User: The target is a BED-type domain-containing protein from Acanthoscelides obtectus, possibly just one domain of it.

Target sequence: MCLLCNKVLGNDAMKPSKLQDHLRRCHPDKTEKDLKYFQTRRHKEMMMLLISYLQTTHFSIQLDESTLPDNAALLLAFVRFIMNQEIYEELLFARTLITDTKGESIFHVLKDYFIQKAIPLSNIISVATDGAPAMVGRYRGFISYLKQNVSGVLAIH

Starting nanobody: QVQLVESGGGLAKPGGSLRLSCVATGTLDRILLMGWYRQAPGKDRELVAEINFFDGEVYADSVKGRFTISRDDAKNAVYLQMSDLKSEDTAVYYCNIIIRYRVGGHRRLERYWGQGTRVTVSS

Predicted starting complex, target first:
Amino acid sequence: MCLLCNKVLGNDAMKPSKLQDHLRRCHPDKTEKDLKYFQTRRHKEMMMLLISYLQTTHFSIQLDESTLPDNAALLLAFVRFIMNQEIYEELLFARTLITDTKGESIFHVLKDYFIQKAIPLSNIISVATDGAPAMVGRYRGFISYLKQNVSGVLAIH
Amino acid sequence: QVQLVESGGGLAKPGGSLRLSCVATGTLDRILLMGWYRQAPGKDRELVAEINFFDGEVYADSVKGRFTISRDDAKNAVYLQMSDLKSEDTAVYYCNIIIRYRVGGHRRLERYWGQGTRVTVSS
């Protein structure tokens, strides 16, 4: 849907080149800054659809912990899923880890986000992490906490 | 190069309100997080609020229910609406963003800070 015209555009009309052509034909006074604005809103709409999809289907997650230049820890969560017989990977969220980087804390960050977005933890079918002790530790690792809450989840790595 | 420009700080009375704004300019590949930290005299800088690109919000316990973070992706801006201000909220407030760049097939994370805007709450 074109937000300026309130017209329904087909899927191929939403590709960047077709959106740009539409703006030139129908909104000749718009700039590239305005085009980026509409592409950004389209992305938000697609991400809202992603959340709705994750609420009703099964998917895999990948968690990465990164160290920022000032030694702060950043948690990145990606989801992988199949839609229309195609595999997709999307960044679901990023969160600074303020208190600590222990596996329990990482699990609570994930759980809180899933609750906030109303995504059942039980929809997770597999999880991929790095091999860090906070992720894979036998009793206090993130994967241990996840398996206690999601029956049958497959851990990779 | 990335620049963050904060505005909206100033003097407020207890119970009052202020709205902080921060606009990011420069080479902005993918902004992962935008947020506000604060530092009172003699204390460490602490997180006040942060927001991710899916509008997931995190607040410090001391500001929950009183402060609201929001973002405008088209302007690359983040805002902090501060309500029911208390003397304990007196601090320099710093805008913060975390960006992911692609450099030579690698992904690099960078954190940028604003220069800070002072908020003073006093009767």

Where does the nanobody sit?

Expert: It covers target strands carrying L68, L74 and L91 through T96, plus nearby loops and helices bearing K44, M47, Y113 and K117. Numbering runs sequentially along each chain, without an antibody scheme. The structures are computed, as is every verdict on whether a mutation strengthens binding, weakens it or leaves it alone.

User: What does R111G in CDR3 do?

Expert: It brings a large predicted loss. Binder R111 rests against target D70 and forms a salt bridge with it. Glycine can do neither, and the variant has no reliable placement, suggesting that this arginine helps anchor CDR3.

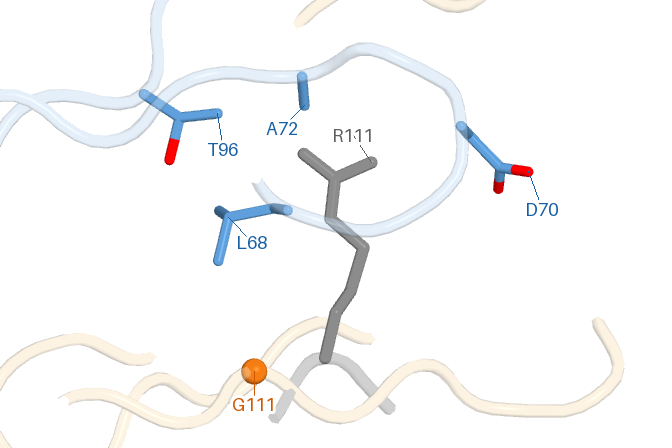
R111G near target L68, D70, A72 and T96, with the old side chain gray, the new one orange and target residues blue. Dashes in these pictures mark polar contacts in a single prediction; a bond that most other predictions lack is treated as absent in the text.

User: And R30I in CDR1?

Expert: Predicted binding holds level. Isoleucine gives up the arginine's contact with target L91 and finds no lasting partner, while binder F53 picks up target H43. The working design is still the starting nanobody.

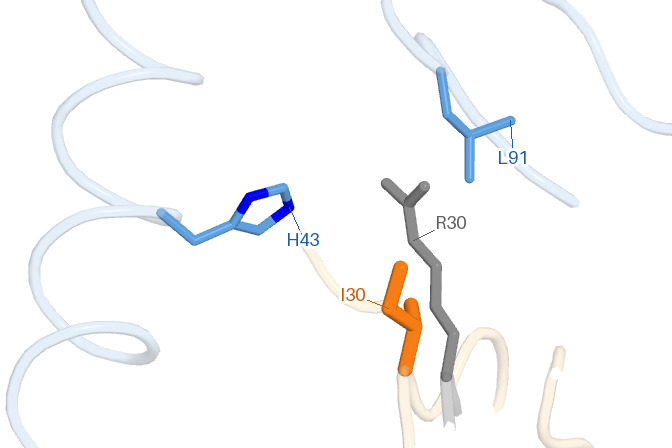
R30I with target H43 and L91.

User: How does E50S in CDR2 fare?

Expert: The predicted loss is large. Binder E50 lies against target T96 and hydrogen-bonds to both its backbone and side chain. Serine is probably too short to reach, and no dependable binding arrangement emerges.

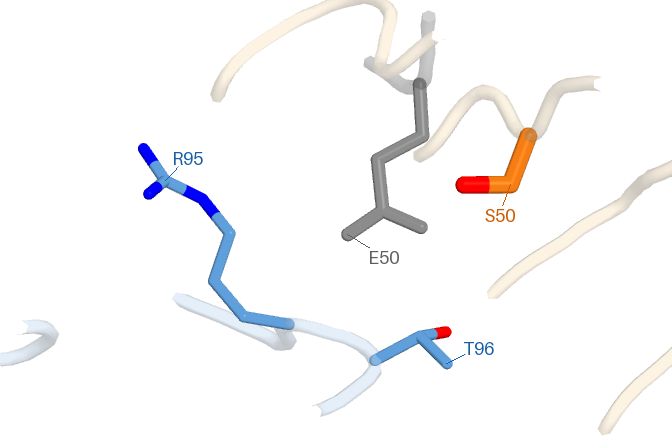
E50S beside target R95 and T96.

User: What about E50G?

Expert: Again a large predicted loss, with the placement uncertain. Glycine has no side chain to bond with target T96. Both replacements point to a need for glutamate's reach and hydrogen-bond acceptors, so E50 stays.

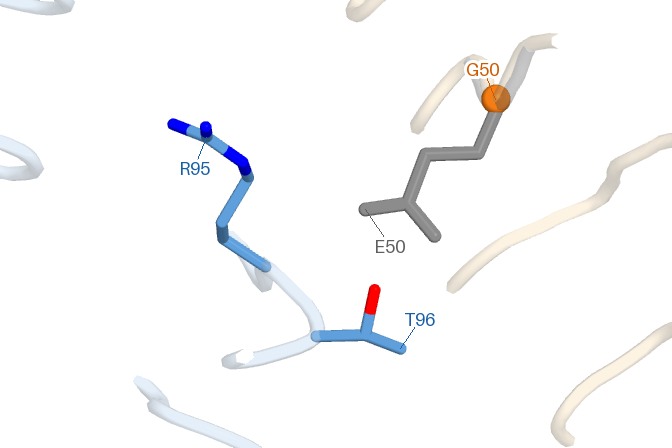
E50G laid onto the earlier design's pose, with target R95 and T96.

User: What happens with E57T in CDR2?

Expert: This step gives a large predicted gain and becomes the working design. The glutamate only grazes target Q116, whereas threonine makes a backbone hydrogen bond with it. Threonine favors an extended backbone, which may help align that bond and outweigh the packing lost between binder R111 and target D70.

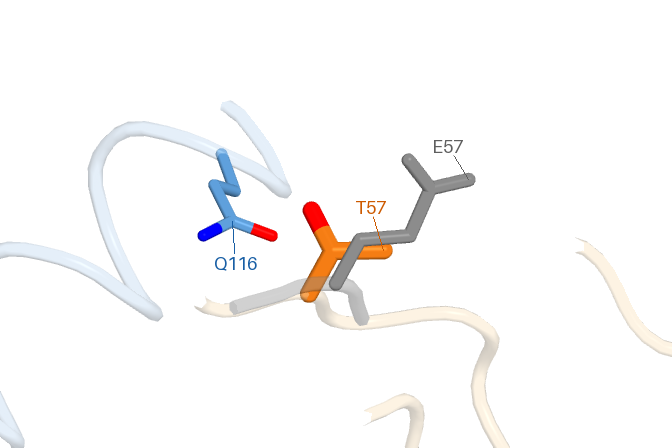
E57T beside target Q116.

User: What does R30Q do on that background?

Expert: There is no appreciable predicted change, so it is not kept. Arginine and glutamine both just brush target L91, and the positive charge seems to contribute little.

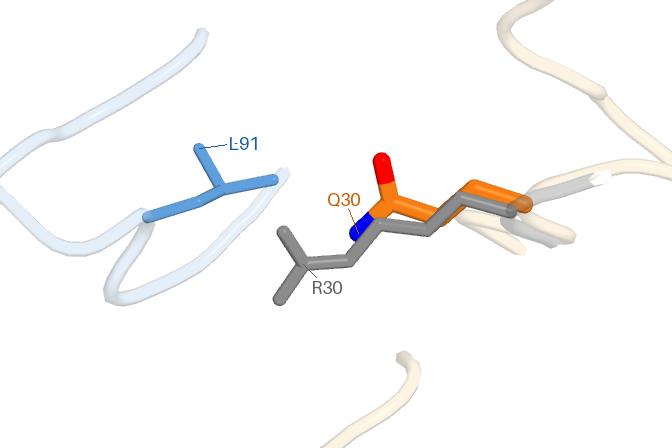
R30Q near target L91.

User: And L33K in CDR1?

Expert: A large predicted loss follows. Binder L33 nestles against target A94 and R95, and with lysine the complex cannot be placed with confidence. A positive charge is plausibly unwelcome in this snug spot beside an arginine.

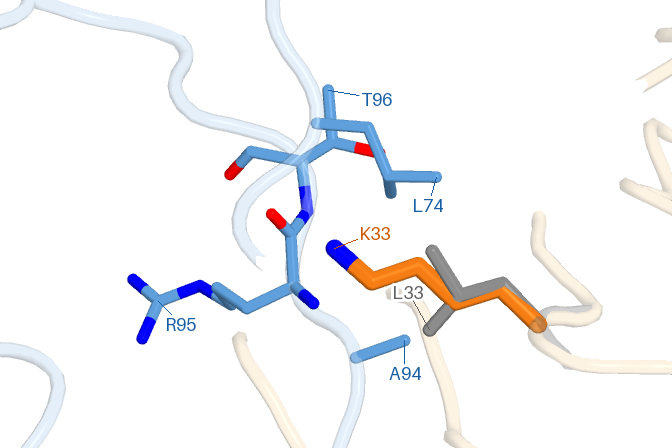
L33K laid onto the earlier design's pose, with target L74, A94, R95 and T96.

User: How about N52D in CDR2?

Expert: It yields a predicted gain and joins E57T in the working design. Asparagine only skims target F93, A94 and Y113, while aspartate hydrogen-bonds to the A94 backbone, probably because a carboxylate is a stronger acceptor. Binder framework residue D73 also gains a salt bridge with target K44, though binder L32 slips off A94.

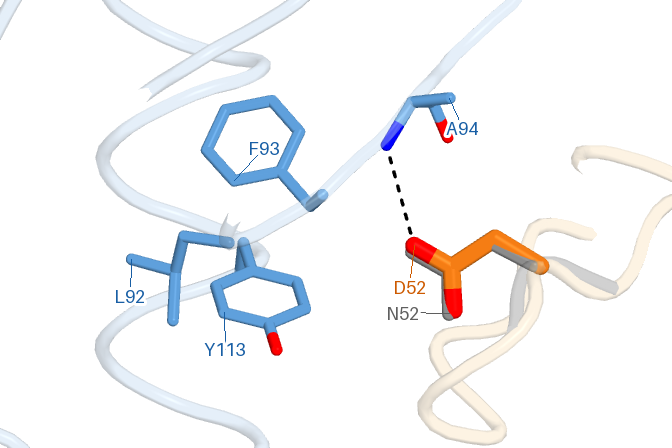
N52D among target L92, F93, A94 and Y113.

User: What if D52E follows?

Expert: The prediction is essentially unchanged. The longer glutamate trades the target A94 hydrogen bond for packing against target Y113. Meanwhile, binder L32 regains A94, and binder E50 adds a salt bridge and a backbone hydrogen bond with target R95. These exchanges appear to balance, and D52 stays.

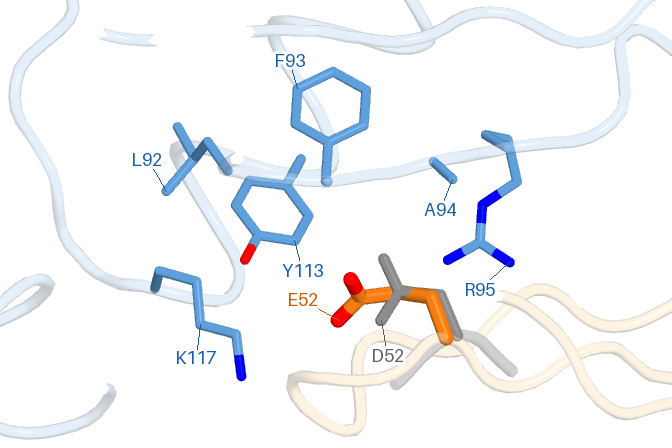
D52E among target L92, F93, A94, R95, Y113 and K117.

User: What comes of F54T in CDR2?

Expert: A predicted gain, and the working design takes it up. Phenylalanine leans on target M47 and K117, with a backbone hydrogen bond to K117. Threonine keeps that bond and the M47 contact, gives up the K117 packing, and hydrogen-bonds to target Y113. A small side chain offering both a methyl and a hydroxyl seems to suit this partly polar patch.

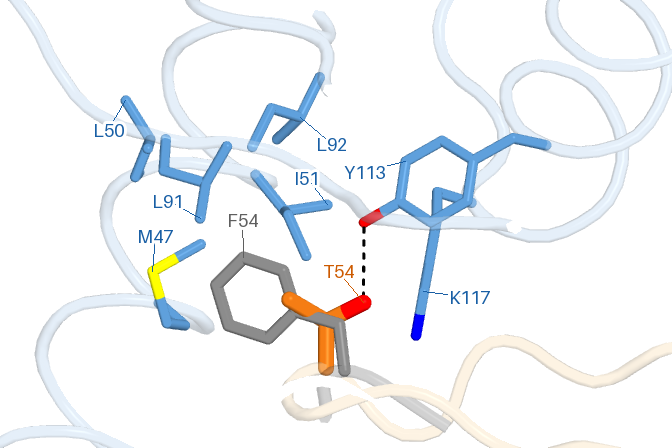
F54T with target M47, L50, I51, L91, L92, Y113 and K117.

User: And L109F in CDR3?

Expert: It is neutral in the predictions and is not carried forward. Leucine covers target L68 and L74, whereas the ring covers S66, L74 and L76, and binder R111 loses its L68 contact. The hydrophobic contact apparently shifts without improving.

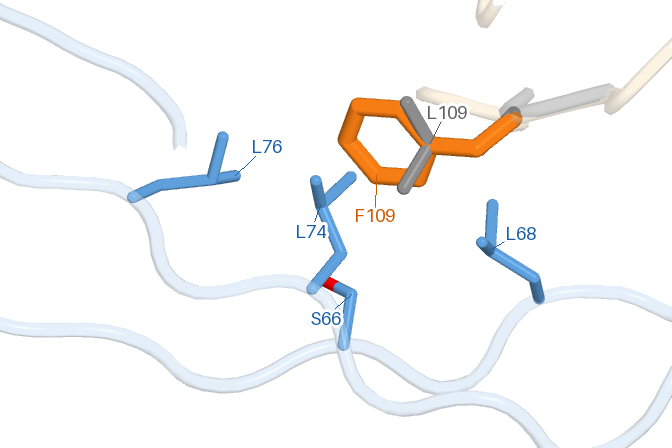
L109F against target S66, L68, L74 and L76.

User: What does I98Y in the binder's CDR3 do?

Expert: Predicted binding stays about the same, so isoleucine remains. Tyrosine keeps the contacts with target L68 and L74 and extends to T96. Binder L32 also reaches target L91, and binder R111 reaches target A72. The contacts do not explain why these additions bring no benefit.

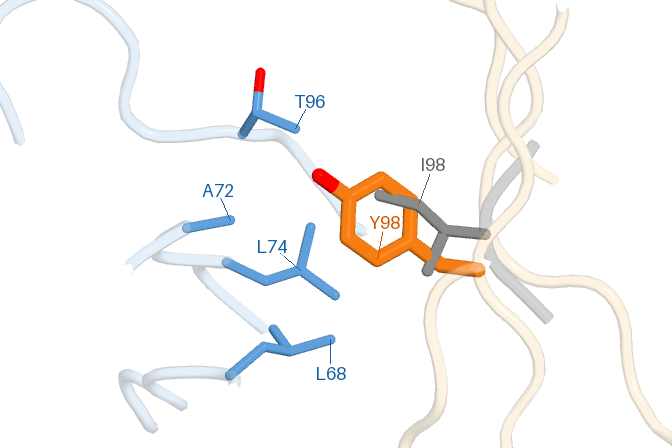
I98Y with target L68, A72, L74 and T96.

User: How does L32Y in CDR1 turn out?

Expert: Neither a gain nor a loss is predicted, and leucine stays. Binder L32 touches target A94 in the working design, and tyrosine adds target L76 and L91. However, binder L109 comes away from target L74, which may offset the wider coverage.

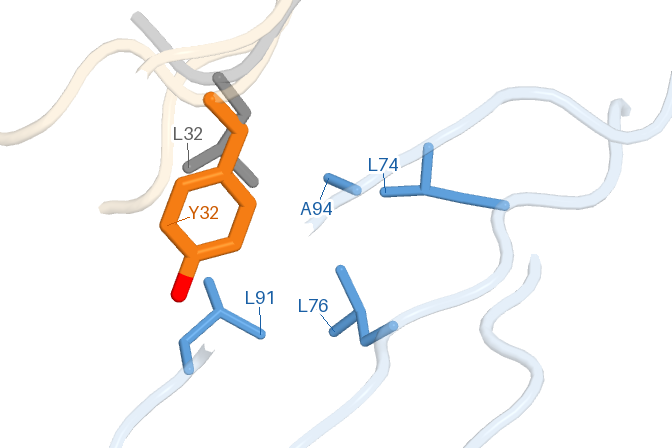
L32Y with target L74, L76, L91 and A94.

User: What about R30H?

Expert: The predicted effect is negligible, and R30 is retained. Histidine has no consistent target partner, but arginine only grazes target L91 anyway. As with isoleucine and glutamine, little seems to depend on this side chain.

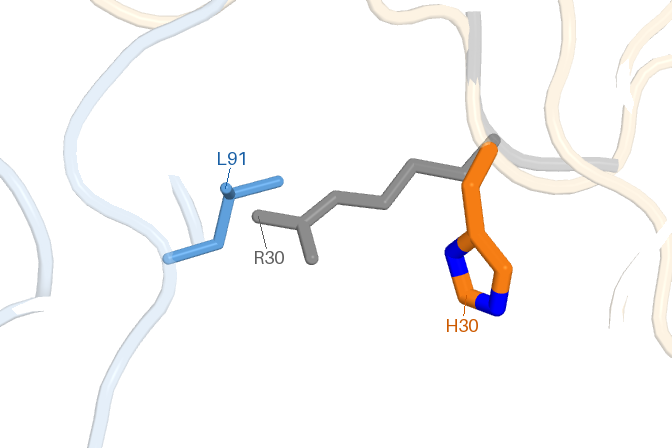
R30H near target L91.

User: And L33Y?

Expert: That gives a predicted loss, so leucine is kept. Tyrosine abandons target A94 and R95 for T96, and a new contact between binder L32 and target L91 does not compensate. Taken with lysine, this suggests that the spot prefers a compact, nonpolar side chain.

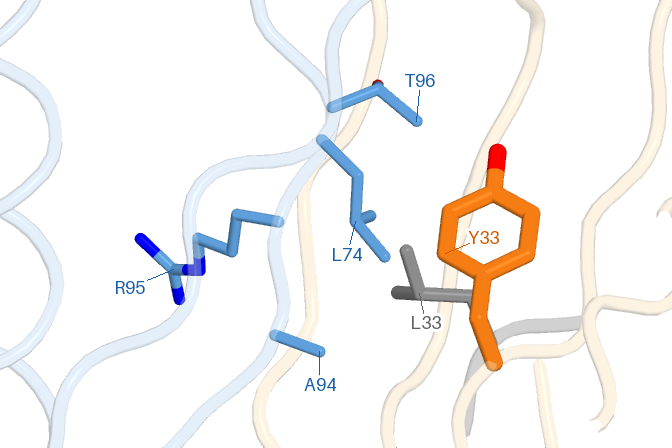
L33Y with target L74, A94, R95 and T96.

User: Which design comes out best overall?

Expert: E57T+N52D+F54T, with a large predicted gain over the start and a confidently modelled interface.

Its sequence: QVQLVESGGGLAKPGGSLRLSCVATGTLDRILLMGWYRQAPGKDRELVAEIDFTDGTVYADSVKGRFTISRDDAKNAVYLQMSDLKSEDTAVYYCNIIIRYRVGGHRRLERYWGQGTRVTVSS

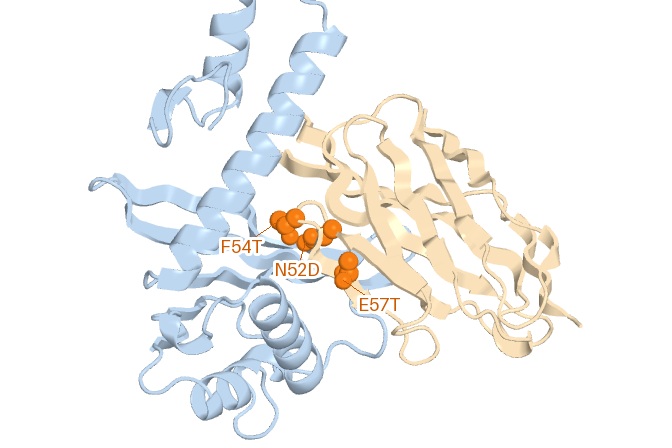
The whole final complex, with the target pale blue, the binder pale orange and side chains that differ from the start as orange spheres.

User: What does this target want from a binder?

Expert: The predictions favor a CDR2 that hydrogen-bonds to the target's strand and neighboring helix. That means glutamate at binder position 50 for target T96, an acid at 52 near target A94 and Y113, threonine at 54 for target M47, Y113 and K117, and threonine at 57 for backbone bonds to target R95 and Q116. Binder F53 lies against target M47 and L91 through F93, and binder D55 and D73 pair with target K44, though none of those three binder residues is varied.

Outside CDR2, they favor leucine at binder position 33 against target A94 and R95, arginine at 111 opposite target D70, and hydrophobic side chains at 98 and 109 over the target's leucines. Aromatic rings at binder positions 32, 98 and 109 are tolerated without predicted benefit, and position 30 is permissive. The changes to avoid are shortening binder E50, stripping the side chain from binder R111, and putting a positive charge or a bulky ring at binder position 33.